User: The target is an MPN domain-containing protein from a Nitrososphaeria archaeon.

Target sequence: MTILFSRVDLNKIIEHCWAEYPYEACGILAGLIRGEEKTVTRIYSTRNTLRSATRYQVDPEEQVRVFEEIEESRLDLIGFYHSHPSFTAQPSGIDEKHAYYPEQSYVIISLMGGEAEVRSYVWRDRFLEEAVQVVE

Starting binder: DDDDDVAEIIQKFLLNPKNFKKLAKRKKDEEVIEIKETKLRRYFKRRARDGDGDDVEEKERRALRILRIFVRFRLKQLRRRR

Modelled complex:
């Protein structure tokens, strides 16, 4: 199972994560699903209502608007991203509580150590890591 | 705020992955939505009995709107695996 980003989109995600530092950034990923391959073609930087360095909550009204836009554009919801300003790109127990959507990607961007590390996971009773590839 | 809690309520109570897949295999999309809405209404009925009705009614309306959208997206993903 693989999630594909363009370099431009991944850079936008990372820029958003740094712009929110030291708080967790979060957002929504949309695109096309083709068998076991997910291609991100649109990203939505969303507001973290918690203003926390260790937790995130996407604004529910923003999430509904984004979901409606994804549906109108005939895209697939691929998943969500959030940052760990001071932790590794491994899911936490708090991340497990937010992982209700099977088959969707949970992309974690760690800013620990000053360089972004990106990993992605799918929830199936546990987080299972999926490959992250940059297209082009 | 309580709006943030609505999304957690929907995800925690109503979108259990194992039960959702089973239900989606055997039911049409509208039937799945109705079953989940019934569970959500039951939850809010209990809260209305314990608390203030007007605030609970508005939360229920928001939750039902969000639930329908979330369930539709989950069904779309499951059915695309074919």
């Amino acid at each position: 199972m693989t999630i594909l980003f363009s370099r431009v989109d991944l850079n936008k995600i990372i820029e958003h994560c740094w712009a929110e530092y030291p708080y967790e950034a979060c957002g929504i990923l949309a695109g096309l699903i083709r068998g076991e391959e997910k291609t991100v073609t649109r990203i939505y930087s969303t507001r973290n209502t918690l203003r926390s360095a260790t937790r995130y909550q996407v604004d529910p009204e923003e999430q509904v608007r984004v979901f409606e836009e994804i549906e109108e554009s005939r895209l697939d919801l691929i998943g969500f991203y959030h940052s760990h300003p001071s932790f590794t790109a491994q899911p936490s127990g708090i991340d497990e509580k937010h992982a209700y959507y099977p088959e969707q990607s949970y992309v974690i961007i760690s800013l620990m150590g000053g360089e972004a590390e990106v990993r992605s996971y799918v929830w199936r009773d546990r987080f299972l890591e999926e490959a992250v590839q940059v297209v082009e | 705020d309580d709006d943030d809690d609505v999304a957690e309520i929907i995800q925690k109570f109503l979108l259990n992955p194992k039960n959702f897949k089973k239900l989606a295999k055997r039911k049409k999309d509208e039937e799945v939505i109705e079953i989940k809405e019934t569970k959500l209404r039951r939850y809010f009925k209990r809260r209305a009995r314990d608390g203030d009705g007007d605030d609970v009614e508005e939360k229920e309306r928001r939750a039902l709107r969000i639930l329908r959208i979330f369930v539709r997206f989950r069904l779309k993903q499951l059915r695309r695996r074919r």

Advisor: All structures and outcomes here are computed, not measured, with each change judged by how a model rates the predicted interface.

User: What does Phe73His do to the binder?

Advisor: Phe73, in the binder's fourth helix, rests against the target's Phe67, Ile70, Glu71 and Leu77. With histidine, predicted affinity decreases. The model finds no reliable placement for the binder, perhaps because a smaller, polar ring suits this largely hydrophobic patch poorly. The starting design remains the reference.

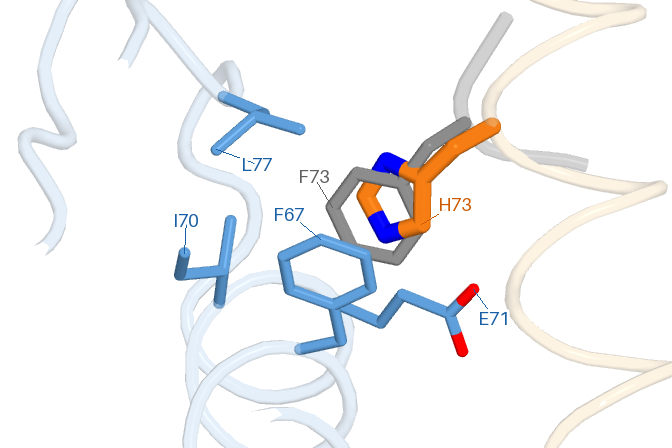
Phe73His, with the old side chain gray, the new one orange and the target's Phe67, Ile70, Glu71 and Leu77 blue. Only one of the repeated predictions is pictured each time, with dashes for its possible hydrogen bonds; the text follows the consensus of the predictions, so the two can differ.

User: How about Arg72Lys with Arg81Trp?

Advisor: These arginines form salt bridges with the target's Glu71 and Glu103, respectively. The prediction is essentially unchanged, so the reference stays. Lys72 still lies against Glu71, while Trp81 finds no lasting partner. Neither bridge seems essential, though new contacts elsewhere may compensate.

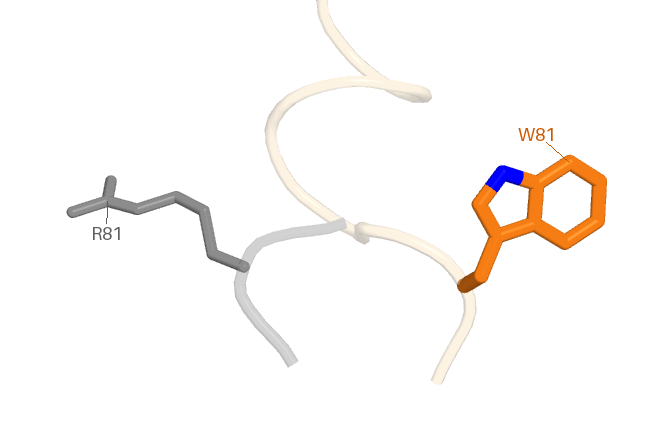
Arg81Trp, with the old binder overlaid on the new pose and no target residue near enough to draw.

User: And Glu8Gln with Gln11Arg?

Advisor: In the binder's first helix, Glu8 grazes the target's His98 and Tyr100, and Gln11 lies against Tyr100 and Tyr101. The pair comes out level in the prediction and is not kept. Gln8 has no stable contact; Arg11 retains Tyr100 and hydrogen-bonds to the target's Lys97 backbone, possibly an even trade.

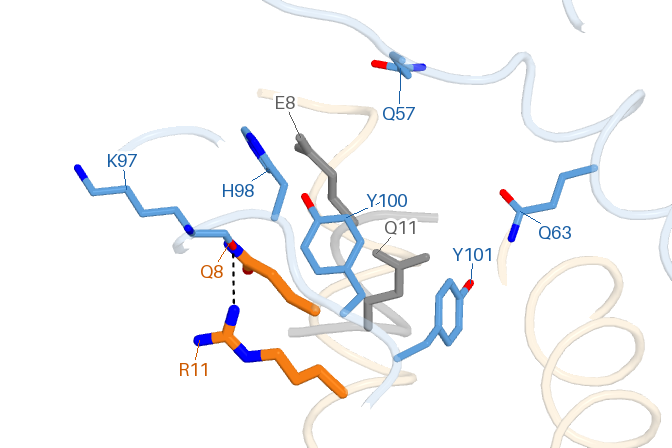
Glu8Gln and Gln11Arg beside target residues including Lys97, His98, Tyr100 and Tyr101.

User: What about Phe73Tyr?

Advisor: This adds a hydroxyl to the ring facing the target's Phe67, Ile70, Glu71 and Leu77. It is expected to hurt, and is dropped. No dependable pose emerges, suggesting that aromaticity is not enough and a polar tip fits badly.

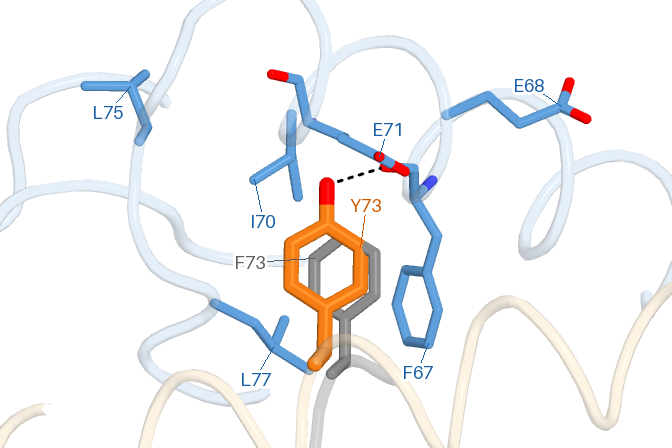
Phe73Tyr with the target's Phe67, Glu68, Ile70, Glu71, Leu75 and Leu77.

User: What happens with Arg81Ala?

Advisor: Arg81 pairs with the target's Glu103. Trimming it leaves predicted affinity about the same, and the reference stands. Ala81 makes no consistent contact, so that salt bridge probably contributes little.

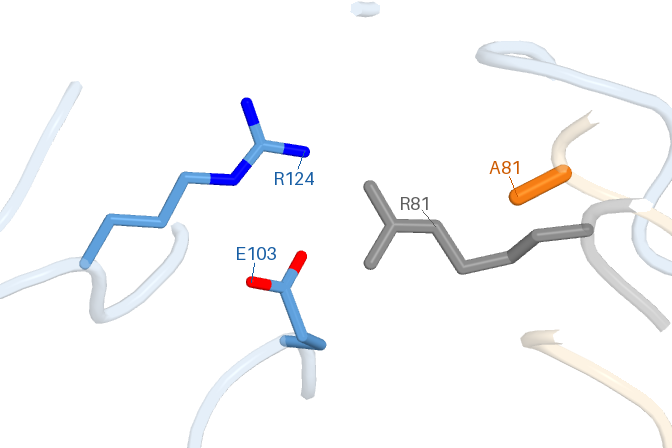
Arg81Ala near the target's Glu103 and Arg124.

User: And Phe73Ala together with Arg81Pro?

Advisor: These replace the ring on the target's Phe67 patch and the arginine bridging to Glu103. The result is a predicted loss, so both are discarded. The binder's placement becomes uncertain. Losing the ring is a plausible cause, but proline could also disturb the helix end.

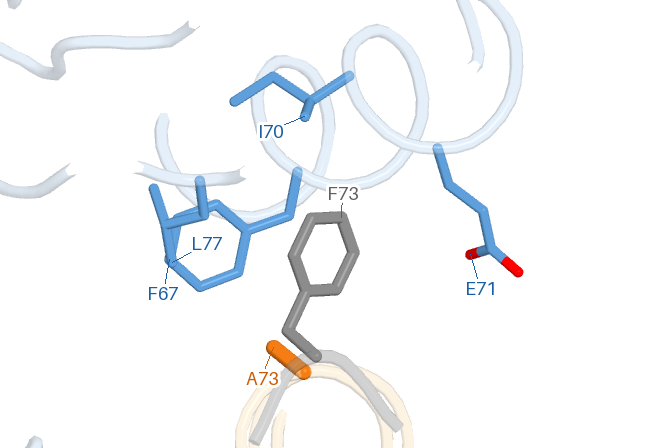
Phe73Ala with the target's Phe67, Ile70, Glu71 and Leu77.

User: How does Arg81Gln fare?

Advisor: It removes the charge that pairs with the target's Glu103. The prediction hardly moves, and the reference holds. Gln81 only brushes Glu103, again suggesting that the charge is dispensable.

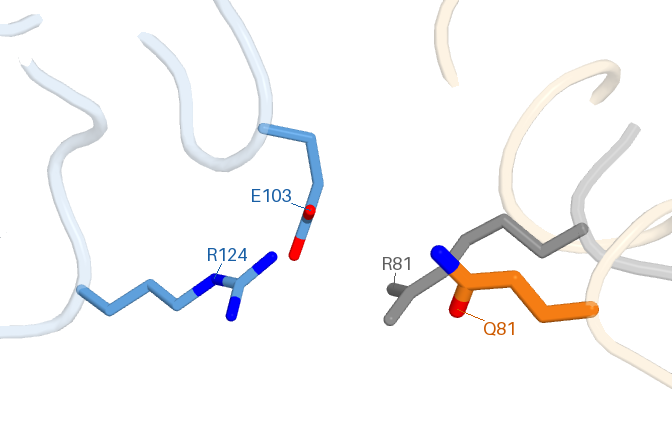
Arg81Gln near the target's Glu103 and Arg124.

User: What about Ile69Val with Arg81Ala?

Advisor: Ile69 sits against the target's Phe67 and Glu68, and Arg81 bridges to Glu103. Predicted affinity increases, making this the new reference. Val69 meets the target's Val64 and Phe67, while Ala81 has no regular partner. The binder's Gln11, Lys76 and Gln77 gain polar links to the target's Tyr101, Glu71 and Pro102 backbone, respectively. Since Arg81Ala alone was neutral, the smaller valine likely matters, perhaps by letting the helix settle differently.

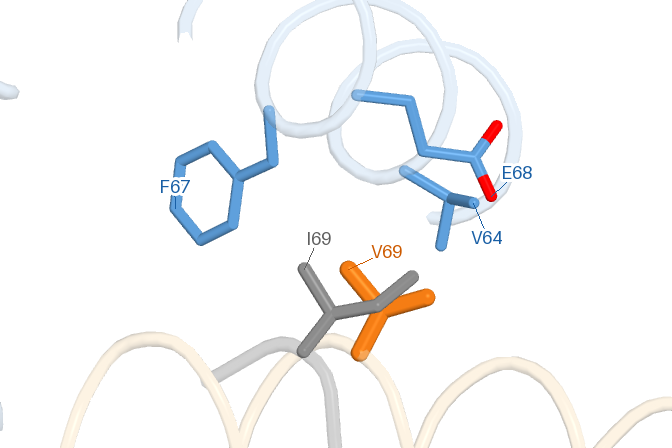
Ile69Val with the target's Val64, Phe67 and Glu68.

User: What does Ile66Val do?

Advisor: Ile66, roughly a helical turn from Val69, touches the target's Val64. This design comes out behind in the prediction and is set aside. Val66 reaches Val64 and Phe67, but the binder moves, and its Val69 loses the target's Val64. Isoleucine's extra carbon may help hold the helix in position.

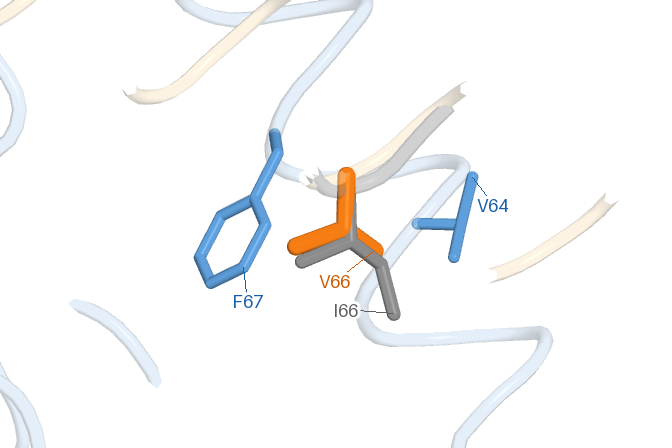
Ile66Val with the target's Val64 and Phe67, the old binder overlaid on the new pose.

User: And Arg72Ser with Phe73Tyr?

Advisor: Arg72 bridges to the target's Glu71, and Phe73 contacts Phe67, Glu71 and Leu77. Predicted affinity decreases sharply, so neither is kept. Ser72 has no lasting contact. Tyr73 stays on Phe67 and Leu77 and hydrogen-bonds to the Phe67 backbone, but the binder's Pro17 and Gln77 lose the target's Pro102. Tyrosine was unfavorable before, though the missing bridge may add to the cost.

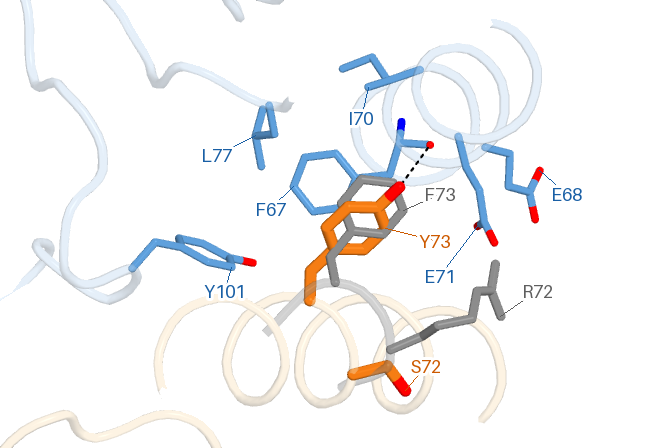
Arg72Ser and Phe73Tyr with target residues including Phe67, Glu71 and Leu77.

User: How about Ala7Leu with Leu15Met?

Advisor: Ala7 sits against the target's Pro60, while Leu15, in a binder loop, has no regular partner. The pair is expected to hurt and is dropped. The binder shifts, Leu7 just skims the target's Tyr101, and Met15 remains unengaged. Leucine may be too bulky beside Pro60, although the two effects cannot be separated.

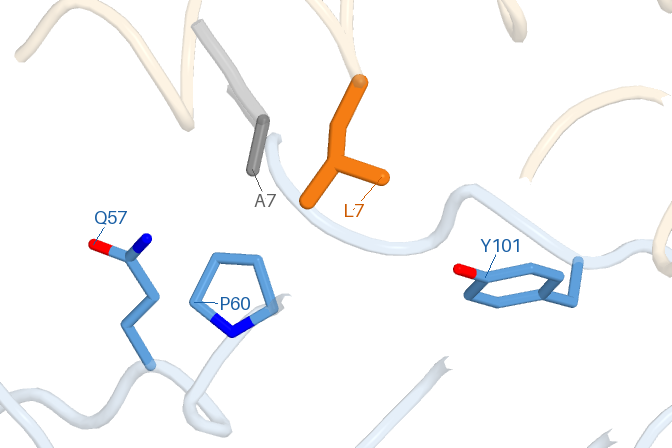
Ala7Leu with the target's Gln57, Pro60 and Tyr101.

User: What happens with Lys76Gln?

Advisor: Lys76 forms a salt bridge with the target's Glu71. Replacing it gives a predicted loss, so lysine stays. Gln76 finds no stable contact, and the binder's Gln11 and Gln77 lose their hydrogen bonds to the target. The charge may help secure this pose.

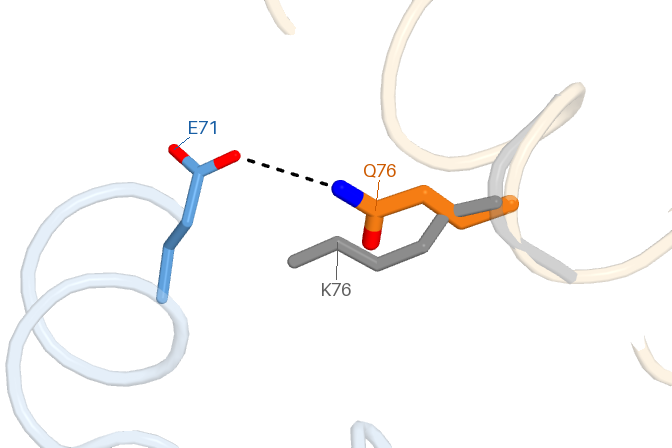
Lys76Gln with the target's Glu71.

User: And Gln77Ser?

Advisor: Gln77 hydrogen-bonds to the backbone of the target's Pro102. Serine comes out ahead in the prediction and joins the reference. It nestles against the target's Tyr101 and hydrogen-bonds to Gln104 and the Glu103 backbone. The binder's Phe70 gains the target's Pro60 and Val64, although Gln11 and Pro17 give up some contacts. A short polar side chain probably lets the helix approach this target loop more closely.

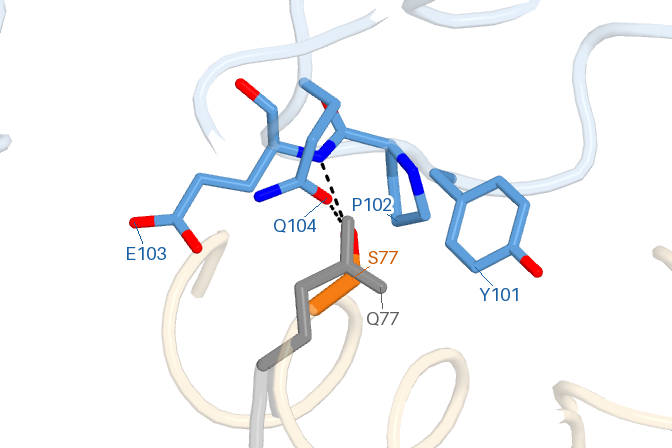
Gln77Ser with the target's Tyr101, Pro102, Glu103 and Gln104.

User: What about Leu14Gln?

Advisor: Leu14 lies in the loop after the binder's first helix, without consistent target contact. The change brings a predicted gain and is carried forward. Gln14 rests on the target's Tyr100, while the binder's Ala7 backbone and Gln11 gain hydrogen bonds to the target's Gln57 and His98, respectively. Glutamine may suit this partly exposed edge by combining reach with a polar tip.

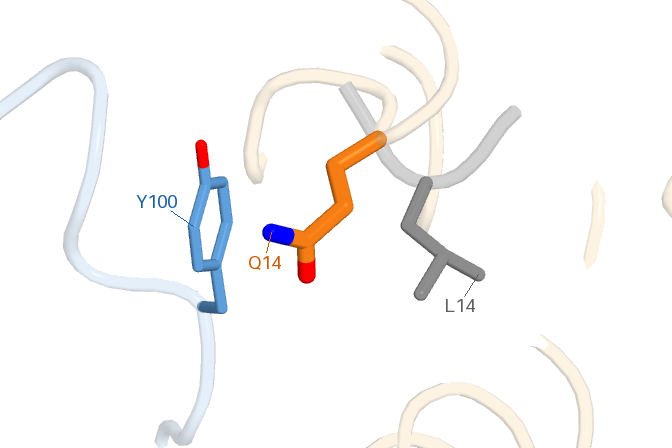
Leu14Gln with the target's Tyr100.

User: How does Ile66Val fare on this reference?

Advisor: Ile66 now touches the target's Pro60, Glu61 and Val64. Shortening it causes a large predicted loss, so isoleucine stays. Val66 contacts Val64 and Phe67 as the pose moves again, and the binder's first helix loses its hold on the target's Gln57 and Pro60. This supports a positioning role for isoleucine.

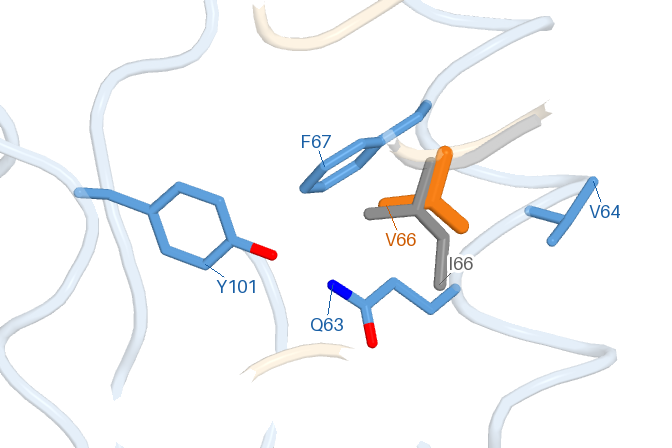
Ile66Val with the target's Gln63, Val64, Phe67 and Tyr101, the old binder overlaid on the new pose.

User: And Arg49Lys with Lys59Ile?

Advisor: Neither Arg49, in the binder's third helix, nor Lys59, in its fourth, contacts the target consistently. Predicted affinity decreases steeply, and the reference is retained. The replacements make no stable contacts either, so the interface offers no explanation.

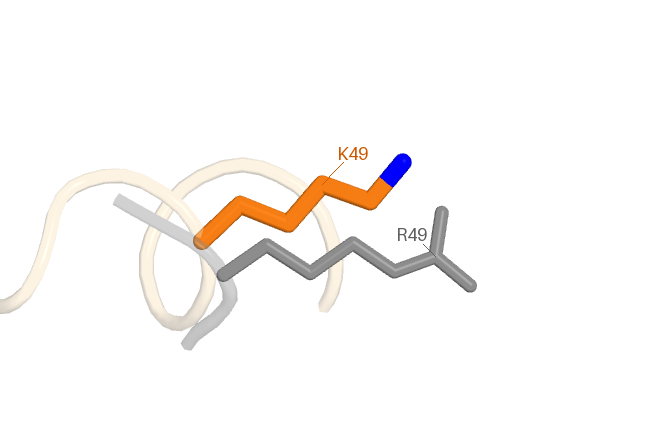
Arg49Lys, with the old binder overlaid on the new pose and no target residue near enough to draw.

User: What does Gln14Ala do?

Advisor: Gln14 lies against the target's Tyr100. Alanine comes out behind in the prediction and is not adopted. It loses that contact, and although the binder's Leu15 takes up Tyr100, the hydrogen bonds from Ala7 to the target's Gln57 and from Gln11 to His98 disappear. Since leucine also trails glutamine, both length and polarity seem useful.

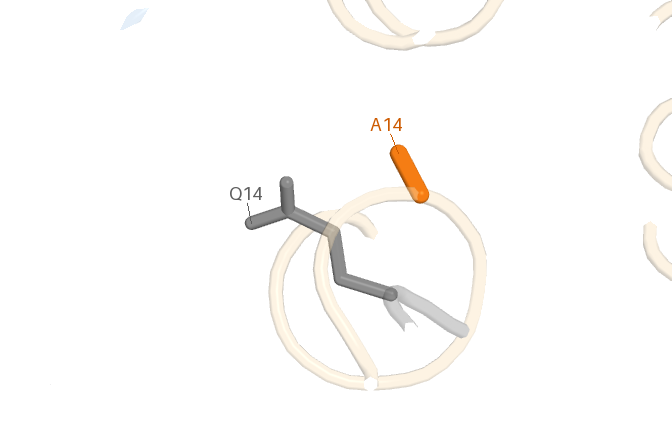
Gln14Ala, with the old binder overlaid on the new pose and no target residue near enough to draw.

User: Which design is best overall?

Advisor: The one carrying Leu14Gln, Ile69Val, Gln77Ser and Arg81Ala. It comes out far ahead of the start in the prediction, with a confidently modelled interface.

Final binder: DDDDDVAEIIQKFQLNPKNFKKLAKRKKDEEVIEIKETKLRRYFKRRARDGDGDDVEEKERRALRILRVFVRFRLKSLRRAR

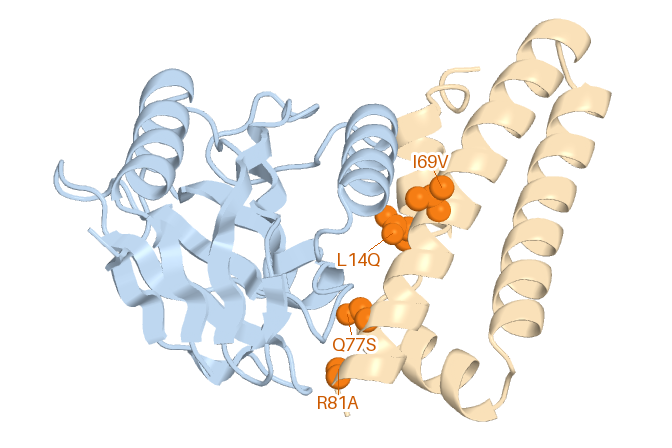
The final complex, with the target pale blue, the binder pale orange and side chains differing from the start as orange spheres.

User: What does this target want from a binder?

Advisor: The predictions favor a hydrophobic helix face against the target's Pro60, Val64 and Phe67, supplied by the binder's Ile66, Val69, Phe70 and Phe73. Size matters, with isoleucine preferred at 66 and, apparently, valine at 69. Alongside, the binder's Arg62, Arg65 and Arg72 pair with the target's Glu61, Glu68 and Glu71.

At the target's loop from Ala99 to Gln104, the predictions favor polar side chains of suitable length: a short serine at binder position 77 and a longer glutamine at 14. The binder's Gln11, Pro17 and Arg74 also gather around the target's Tyr100, while position 81 tolerates several residues.

They disfavor replacing the binder's Phe73, shortening Ile66 or Gln14, neutralizing Lys76 and possibly enlarging Ala7. Even changes away from the interface, as with Arg49Lys and Lys59Ile together, can carry a large predicted cost.